# Mutating a nanobody against an FKBP-type isomerase

The target was an FKBP-type peptidyl-prolyl cis-trans isomerase from Eggerthellaceae. Its site combined strands bearing aromatic side chains with loops rich in methionine and proline.

Target sequence: MNSITFHYVGKTDDGETFFDSHEGEPFELTFGMHMVMPKLEEGLKGAEPGEKRTIDVGMAYGDIDPSAVQKRILKETIEDGFSLQEGMEVMWTSPRNTQRPIPAKIVRADDLTFDIDFNHPLAGKSLVYEVEVLSVS

Starting nanobody: QVQLQESGGGLVQAGGSLRLSCAASGTSYSLFLMGWYRQAPGKEREFVATIFINGATYYADSVKGRFTISRDNAKNTVYLQMNSLKPEDTAVYYCAVGLDPPGGPLYWGQGTQVTVSS

Predicted complex (target, then binder):
Amino acid sequence: MNSITFHYVGKTDDGETFFDSHEGEPFELTFGMHMVMPKLEEGLKGAEPGEKRTIDVGMAYGDIDPSAVQKRILKETIEDGFSLQEGMEVMWTSPRNTQRPIPAKIVRADDLTFDIDFNHPLAGKSLVYEVEVLSVS
Amino acid sequence: QVQLQESGGGLVQAGGSLRLSCAASGTSYSLFLMGWYRQAPGKEREFVATIFINGATYYADSVKGRFTISRDNAKNTVYLQMNSLKPEDTAVYYCAVGLDPPGGPLYWGQGTQVTVSS
């Protein structure tokens, strides 16, 4: 088996879907080319057309990095900073580089300050792929 | 749109070293998968090395112990340190990236020539 074509639904261990390939083209993987996570590639070995598998790939984005959280930023120093609330997802523009906003999440806020988390949204989460095999060659 | 800029190729004598770099732009997130592939004249493109966002690395058997892949997630840049180069390593080296899990589809650079003379 050199190649496999499949659809997949990616979910976190708490059941939240983070990606569904059915919205586009199926994925074609060539074994030995290391095009995907090794646990996913390994979990697909020997699969047959029409087969469905659930493949656990673990924390593919690693653990949460506490140093990626900036704490106690004054709301008054930020454009529209007083509108920031815990749980908000934002595109952050640092004073050093206003041309490259980066995604982040507000993880704490009070009347004066907030904490902002630059970890990837999937960091610290175990991921599972529900795979539907379309063809093998 | 992800854009890839490769550098570091060239001509080197057998036993020598080269360091390839590939910077990715056009995305705010660190890339899930970055890697190097190569194509020698008359041959198909082959896997050389990959590195995932969690730091896991994989190498083709023919380069293990001689090549080292690394990445700088803040710069979305992948490197390939090539030591103990052999004439068989002569190829166009392509940077490739996969944006999100599970990895691909891959986006490819234009390639950089590496030539190892005997």
């Amino acid at each position: 088996m050199n190649s496999i074509t499949f659809h997949y639904v990616g979910k976190t261990d708490d059941g939240e879907t983070f990606f569904d390939s059915h919205e586009g083209e199926p994925f074609e993987l060539t074994f030995g080319m290391h095009m995907v996570m090794p646990k996913l590639e390994e979990g697909l070995k020997g699969a047959e057309p029409g087969e469905k598998r659930t493949i656990d790939v673990g924390m593919a984005y690693g653990d949460i990095d506490p140093s990626a959280v900036q704490k106690r930023i004054l709301k008054e120093t930020i454009e529209d900073g007083f509108s920031l609330q815990e749980g908000m997802e934002v595109m952050w523009t640092s004073p050093r580089n206003t041309q490259r906003p980066i995604p982040a999440k507000i993880v704490r806020a009070d009347d004066l300050t907030f904490d902002i988390d630059f970890n990837h949204p999937l960091a610290g989460k175990s991921l599972v792929y529900e795979v539907e095999v379309l063809s093998v060659s | 749109q992800v854009q890839l800029q490769e550098s570091g190729g060239g001509l080197v004598q057998a036993g020598g070293s080269l360091r390839l770099s590939c910077a990715a732009s056009g995305t705010s997130y660190s890339l899930f998968l970055m890697g190097w592939y190569r194509q020698a004249p008359g041959k198909e493109r082959e896997f050389v090395a990959t590195i995932f966002i969690n730091g896991a690395t994989y190498y083709a058997d023919s380069v293990k112990g001689r090549f080292t892949i690394s990445r700088d997630n803040a710069k979305n840049t992948v490197y390939l340190q090539m030591n103990s180069l052999k004439p068989e390593d002569t190829a166009v080296y392509y940077c490739a990236v996969g944006l999100d899990p599970p990895g691909g589809p891959l986006y490819w650079g234009q390639g950089t020539q590496v030539t190892v003379s005997s």

Everything said here about structures, contacts and outcomes comes from computational prediction, not measurement. Residues are numbered sequentially along each chain, not by an antibody scheme. Each variant was compared with the parent sequence, meaning the best design up to that point.

## Ile53 to Trp and Gly104 to Phe

Mutating Ile53 to Trp and Gly104 to Phe gave a lower-ranking variant. In CDR2, Trp53 kept the contact with target Tyr61 and added target His120. In CDR3, Phe104 reached a hydrophobic patch around target Phe27 but lacked glycine's backbone hydrogen bond to target Met35, a loss the new packing may not have repaid.

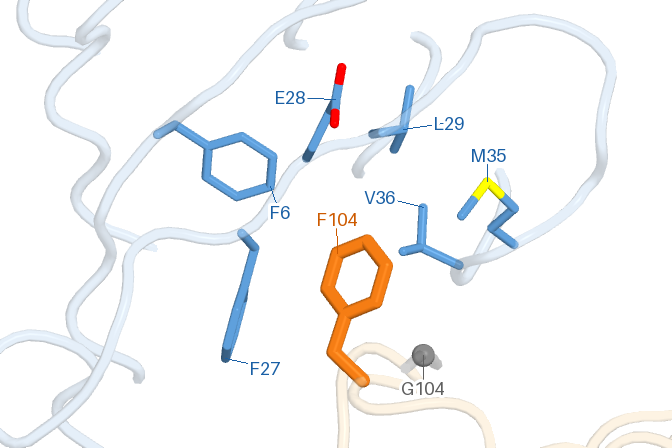
Gly104 to Phe near target Phe27 and Met35, with the old residue gray, the new one orange and target residues blue. Each close-up shows one of several predicted models, with close polar atoms joined by dashes; some don't hold up in repeat predictions, and the text doesn't count them.

## Ser28 to Thr and Pro102 to Phe

Ser28 to Thr with Pro102 to Phe was inferior by the score. Either residue at 28 touched target Pro103. Phe102 lay among the target's Tyr8, Phe27 and Tyr129, but CDR3 lost its backbone hydrogen bonds to target Met35 and Met37, suggesting that the ring displaced the loop.

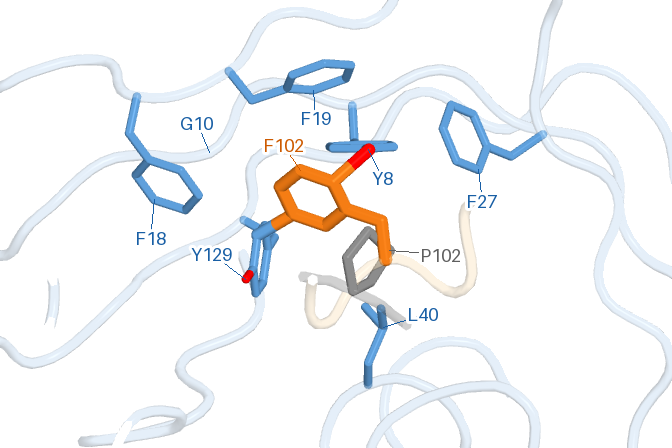
Pro102 to Phe among target Tyr8, Phe27 and Tyr129.

## Leu33 to Ser, Gly98 to Lys and Gly103 to Ser

Together, Leu33 to Ser, Gly98 to Lys and Gly103 to Ser ranked higher, and all entered the parent sequence. Leu33 in CDR1 had only rested against target Met35, whereas serine also hydrogen-bonded to its backbone. The two glycines had offered little contact. Now Lys98 lay against target Met35 and Val36, and Ser103 hydrogen-bonded to target Tyr8. The added polar bonds plausibly helped, though no mutation could be credited alone.

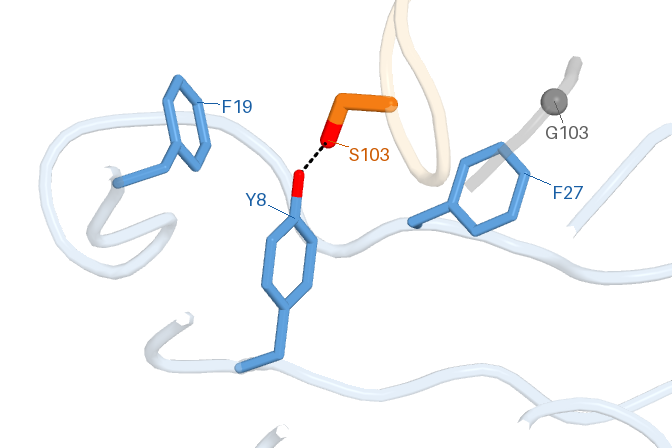
Gly103 to Ser near target Tyr8, Phe19 and Phe27, with the old binder laid onto the new pose.

## Ser28 to Thr and Ser30 to Tyr

The variant carrying Ser28 to Thr and Ser30 to Tyr was superior by the score and became the parent sequence. Position 28 gave up a hydrogen bond to the backbone of target Pro101. Position 30, previously without a stable partner, now met the target's Pro103, His120 and Pro121. Aromatic rings pack well against proline and histidine, which may explain the gain.

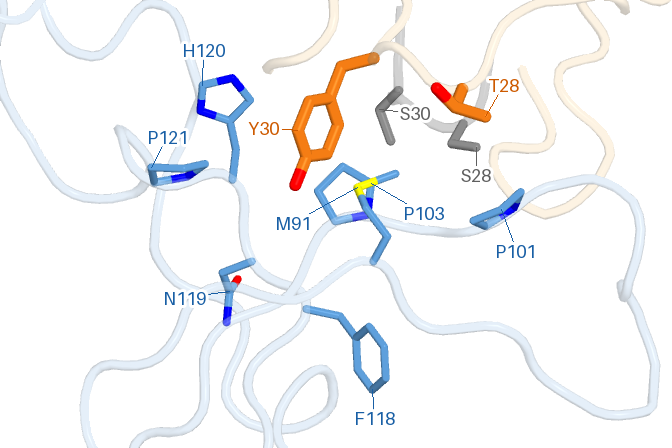
Ser28 to Thr and Ser30 to Tyr near target Pro101, Pro103, His120 and Pro121.

## Tyr30 to Asn, Phe32 to Ile and Thr50 to Ser

Combining Tyr30 to Asn, Phe32 to Ile and Thr50 to Ser lowered the ranking. Asn30 only grazed target His120, and Ile32 kept target Tyr61 but lost target Val36 and Met37. Ser50 preserved the hydrogen bond to the backbone of target His34, without threonine's packing. All three smaller side chains made less contact, a likely cost.

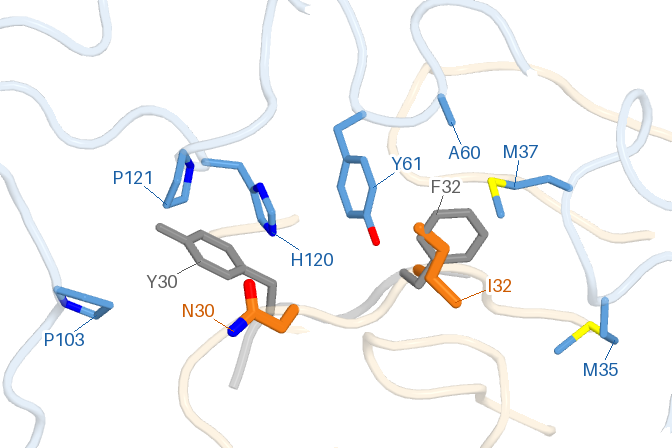
Phe32 to Ile and Tyr30 to Asn near target Met37, Tyr61 and His120.

## Ser33 to Phe and Thr50 to Tyr

With Ser33 to Phe and Thr50 to Tyr, the design ranked far lower. Both small hydroxyl residues had bonded to the target backbone, at Met35 and His34 respectively. The rings lost those backbone bonds, although Tyr50 made another hydrogen bond to target His34. Framework Tyr37 also stopped packing against target Met33 and Met35, consistent with crowding.

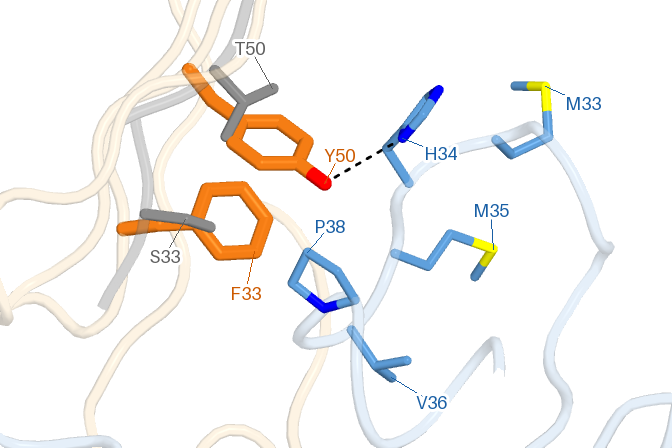
Thr50 to Tyr and Ser33 to Phe beside target Met33, His34 and Met35.

## Tyr30 to Phe and Phe32 to Leu

Tyr30 to Phe plus Phe32 to Leu proved inferior by the score. Lacking the hydroxyl, residue 30 retained target Pro103 and His120 but not Pro121. Leu32 retained target Met37 and Tyr61 but not Val36. Either loss could have mattered.

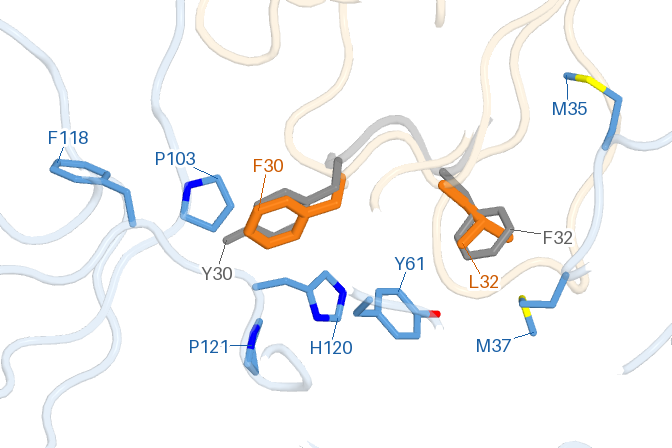
Tyr30 to Phe and Phe32 to Leu near target Met37, Tyr61, His120 and Pro121.

## Asn54 to Ser, Asp100 to Ser and Pro102 to Ser

Changing Asn54, Asp100 and Pro102 to Ser produced a far inferior variant by the score. In the parent sequence, Asn54 hydrogen-bonded to the backbone of target Met59, Asp100 bonded to target Tyr61 and His120, and Pro102 made only glancing contacts. The variant could not be placed reliably on the target, so its contacts offered no explanation.

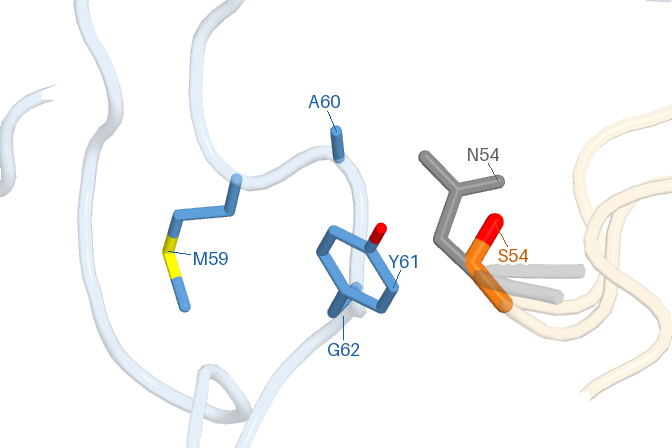
Asn54 to Ser near target Met59, Ala60 and Tyr61, with the variant laid onto the earlier design's pose.

## Thr27 to Val and Tyr30 to Pro

The pairing of Thr27 to Val and Tyr30 to Pro ranked lower. Position 27 had no lasting contact before or after, while Pro30 abandoned the target's Pro103, His120 and Pro121. Binder Thr28 and Tyr29 picked up part of that patch, apparently too little to replace the ring.

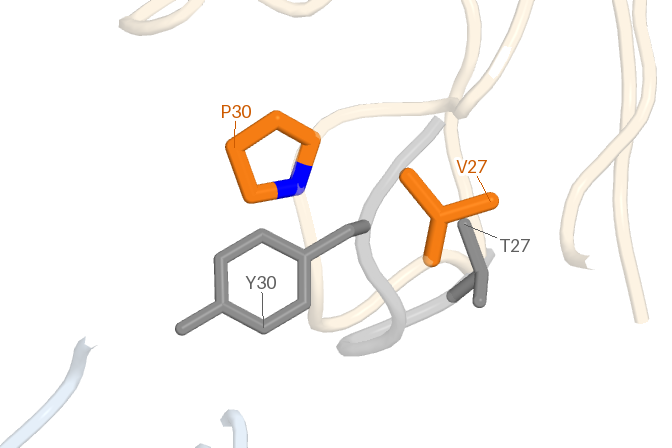
Tyr30 to Pro and Thr27 to Val, with the old binder laid onto the new pose and no target residue near enough to draw.

## Pro102 to Val and Ser103 to Gly

By the score, Pro102 to Val with Ser103 to Gly was inferior. Where proline had made light contact, valine nestled against the target's Phe6, Tyr8, Phe27, Leu40 and Tyr129. Gly103, however, largely released target Phe27, and packing on target Met33 and His34 thinned. A better local fit may have come at the expense of other regions.

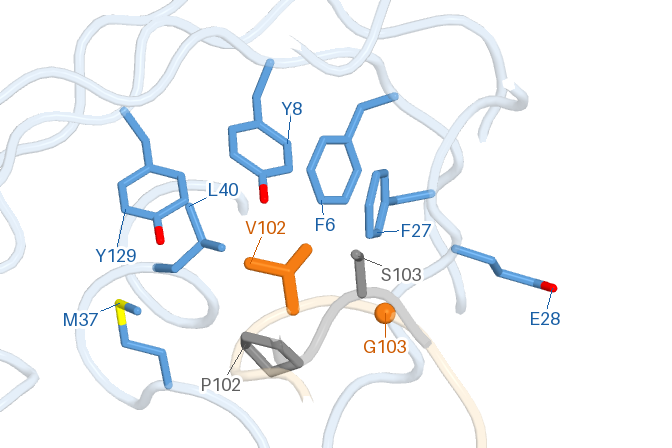
Pro102 to Val and Ser103 to Gly near target Tyr8, Phe27 and Leu40.

## Ser33 to Leu and Leu106 to Phe

A variant with Ser33 to Leu and Leu106 to Phe ranked far lower. Both positions still touched target Met35, but residue 33 lost its hydrogen bond to the target backbone, as did binder Thr50. This echoed Phe33 and suggested that bulk here prevented a close approach.

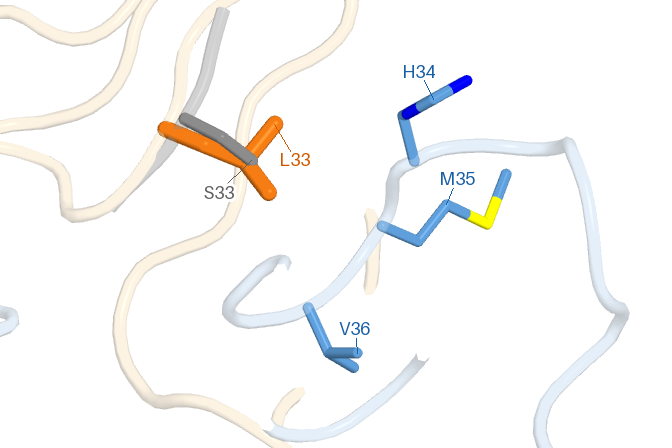
Ser33 to Leu beside target His34, Met35 and Val36.

## Ala96 to Leu and Asp100 to Gly

Introducing Ala96 to Leu and Asp100 to Gly left the design inferior by the score. Leu96 made fuller contact with target Met35 than alanine had. Gly100 bonded to target Tyr61 through its backbone, but lost aspartate's packing there and its bond to target His120, which perhaps outweighed the gain.

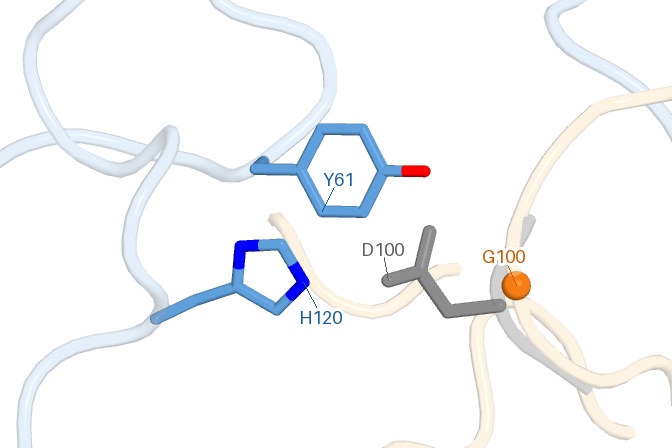
Asp100 to Gly beside target Tyr61 and His120.

## Phe32 to Leu and Phe52 to Leu

Mutating Phe32 to Leu and Phe52 to Leu raised the ranking, and both joined the parent sequence. Each leucine touched less: residue 32 lost target Val36, and residue 52 kept target Met35 while releasing His34, Val36 and Pro38. Elsewhere, binder Lys98 moved to target Phe27 and bonded to the backbone of target Glu28, and the backbone of binder Pro102 bonded to target Tyr8.

The benefit may therefore have come from CDR3 resettling. Leu32 had ranked lower alongside Phe30, a reminder that a combined result does not judge each mutation.

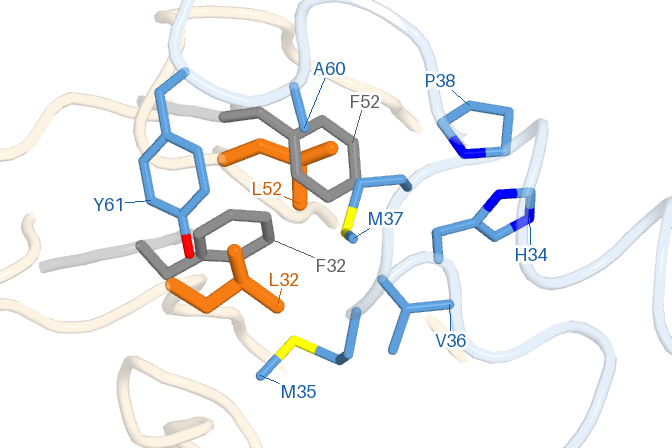
Phe52 to Leu and Phe32 to Leu near target Met35, Val36, Met37 and Tyr61.

## Tyr29 to Asn and Asp100 to Glu

Tyr29 to Asn with Asp100 to Glu was far inferior by the score. Tyr29 had lain against the target's Arg100, Ile102 and Pro103, with a backbone hydrogen bond to the arginine, and Asn29 held none of these. Glu100 kept aspartate's partners, but the recently gained bonds to target Glu28 and Tyr8 disappeared. The missing ring, the longer acid or both could have been responsible.

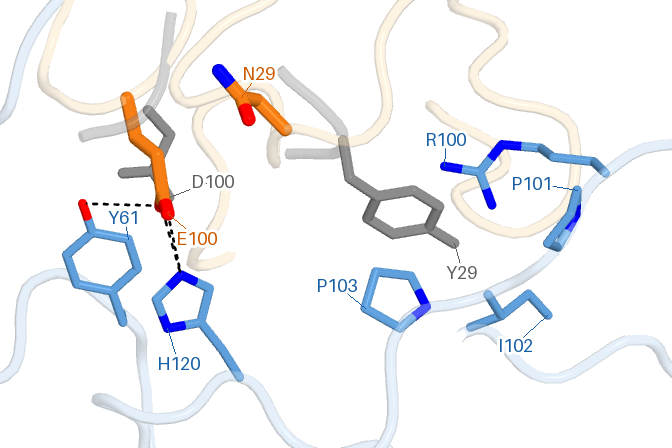
Asp100 to Glu and Tyr29 to Asn near target Tyr61, Arg100, Ile102 and His120.

## Leu32 to Phe, Ala96 to His and Pro101 to Asn

The combination of Leu32 to Phe, Ala96 to His and Pro101 to Asn ranked far lower. Local contacts did not explain this: Phe32 kept leucine's partners, His96 pressed against target Met35, and Asn101 stayed on target Phe19 while bonding to target Tyr8. Farther away, binder Tyr29 lost much of its hold, possibly reflecting a shifted pose.

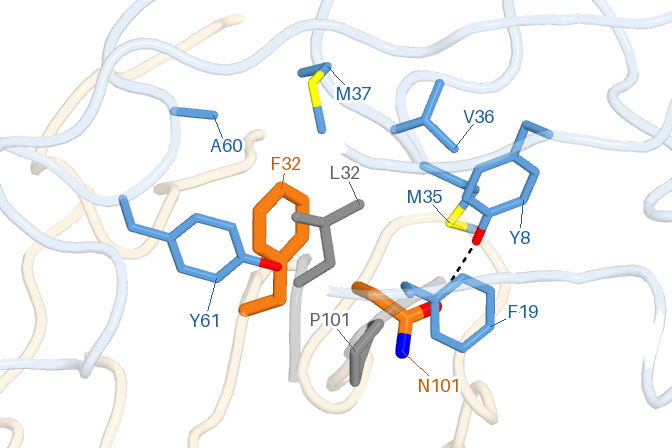
Leu32 to Phe and Pro101 to Asn near target Tyr8, Phe19, Met37 and Tyr61.

## The resulting design

The best design carried Ser28 to Thr, Ser30 to Tyr, Phe32 to Leu, Leu33 to Ser, Phe52 to Leu, Gly98 to Lys and Gly103 to Ser. It ranked far higher than the start, and its interface was predicted with confidence.

Final sequence: QVQLQESGGGLVQAGGSLRLSCAASGTTYYLLSMGWYRQAPGKEREFVATILINGATYYADSVKGRFTISRDNAKNTVYLQMNSLKPEDTAVYYCAVKLDPPSGPLYWGQGTQVTVSS

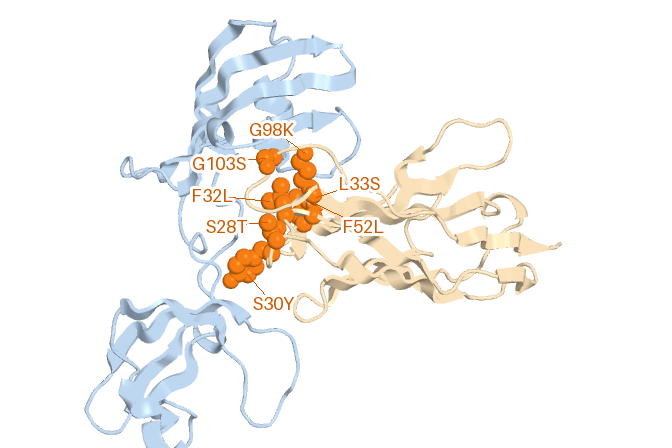
The final complex, with the target pale blue, the binder pale orange and side chains that differ from the start as orange spheres.

## What this target wants from a binder

Because mutations came in groups, preferences at single positions remain inferences. Along the target's Met33 to Met35 loop, the predictions favored small hydroxyl side chains at binder positions 33 and 50, bonded to the target backbone and flanked by the binder's Tyr37, Phe47, Leu106 and Trp108. Leucine sufficed at 32 and 52 when placed at both.

They also favored tyrosines at 29 and 30, against the surface around target Pro103, and aspartate at 100, bridging target Tyr61 and His120. The preferred CDR3 combined Lys98 with Pro101, Pro102, Ser103 and Gly104, pairing backbone hydrogen bonds with packing on target Phe19 and Phe27.

The predictions disfavored variants with bulk at 33, 50 or 96, phenylalanine at 102 or 104, or replacements for Tyr29, Tyr30 or Asp100. Extra hydrophobic contact was generally a poor trade when it cost the hydrogen bonds to the backbone of target His34 and Met35.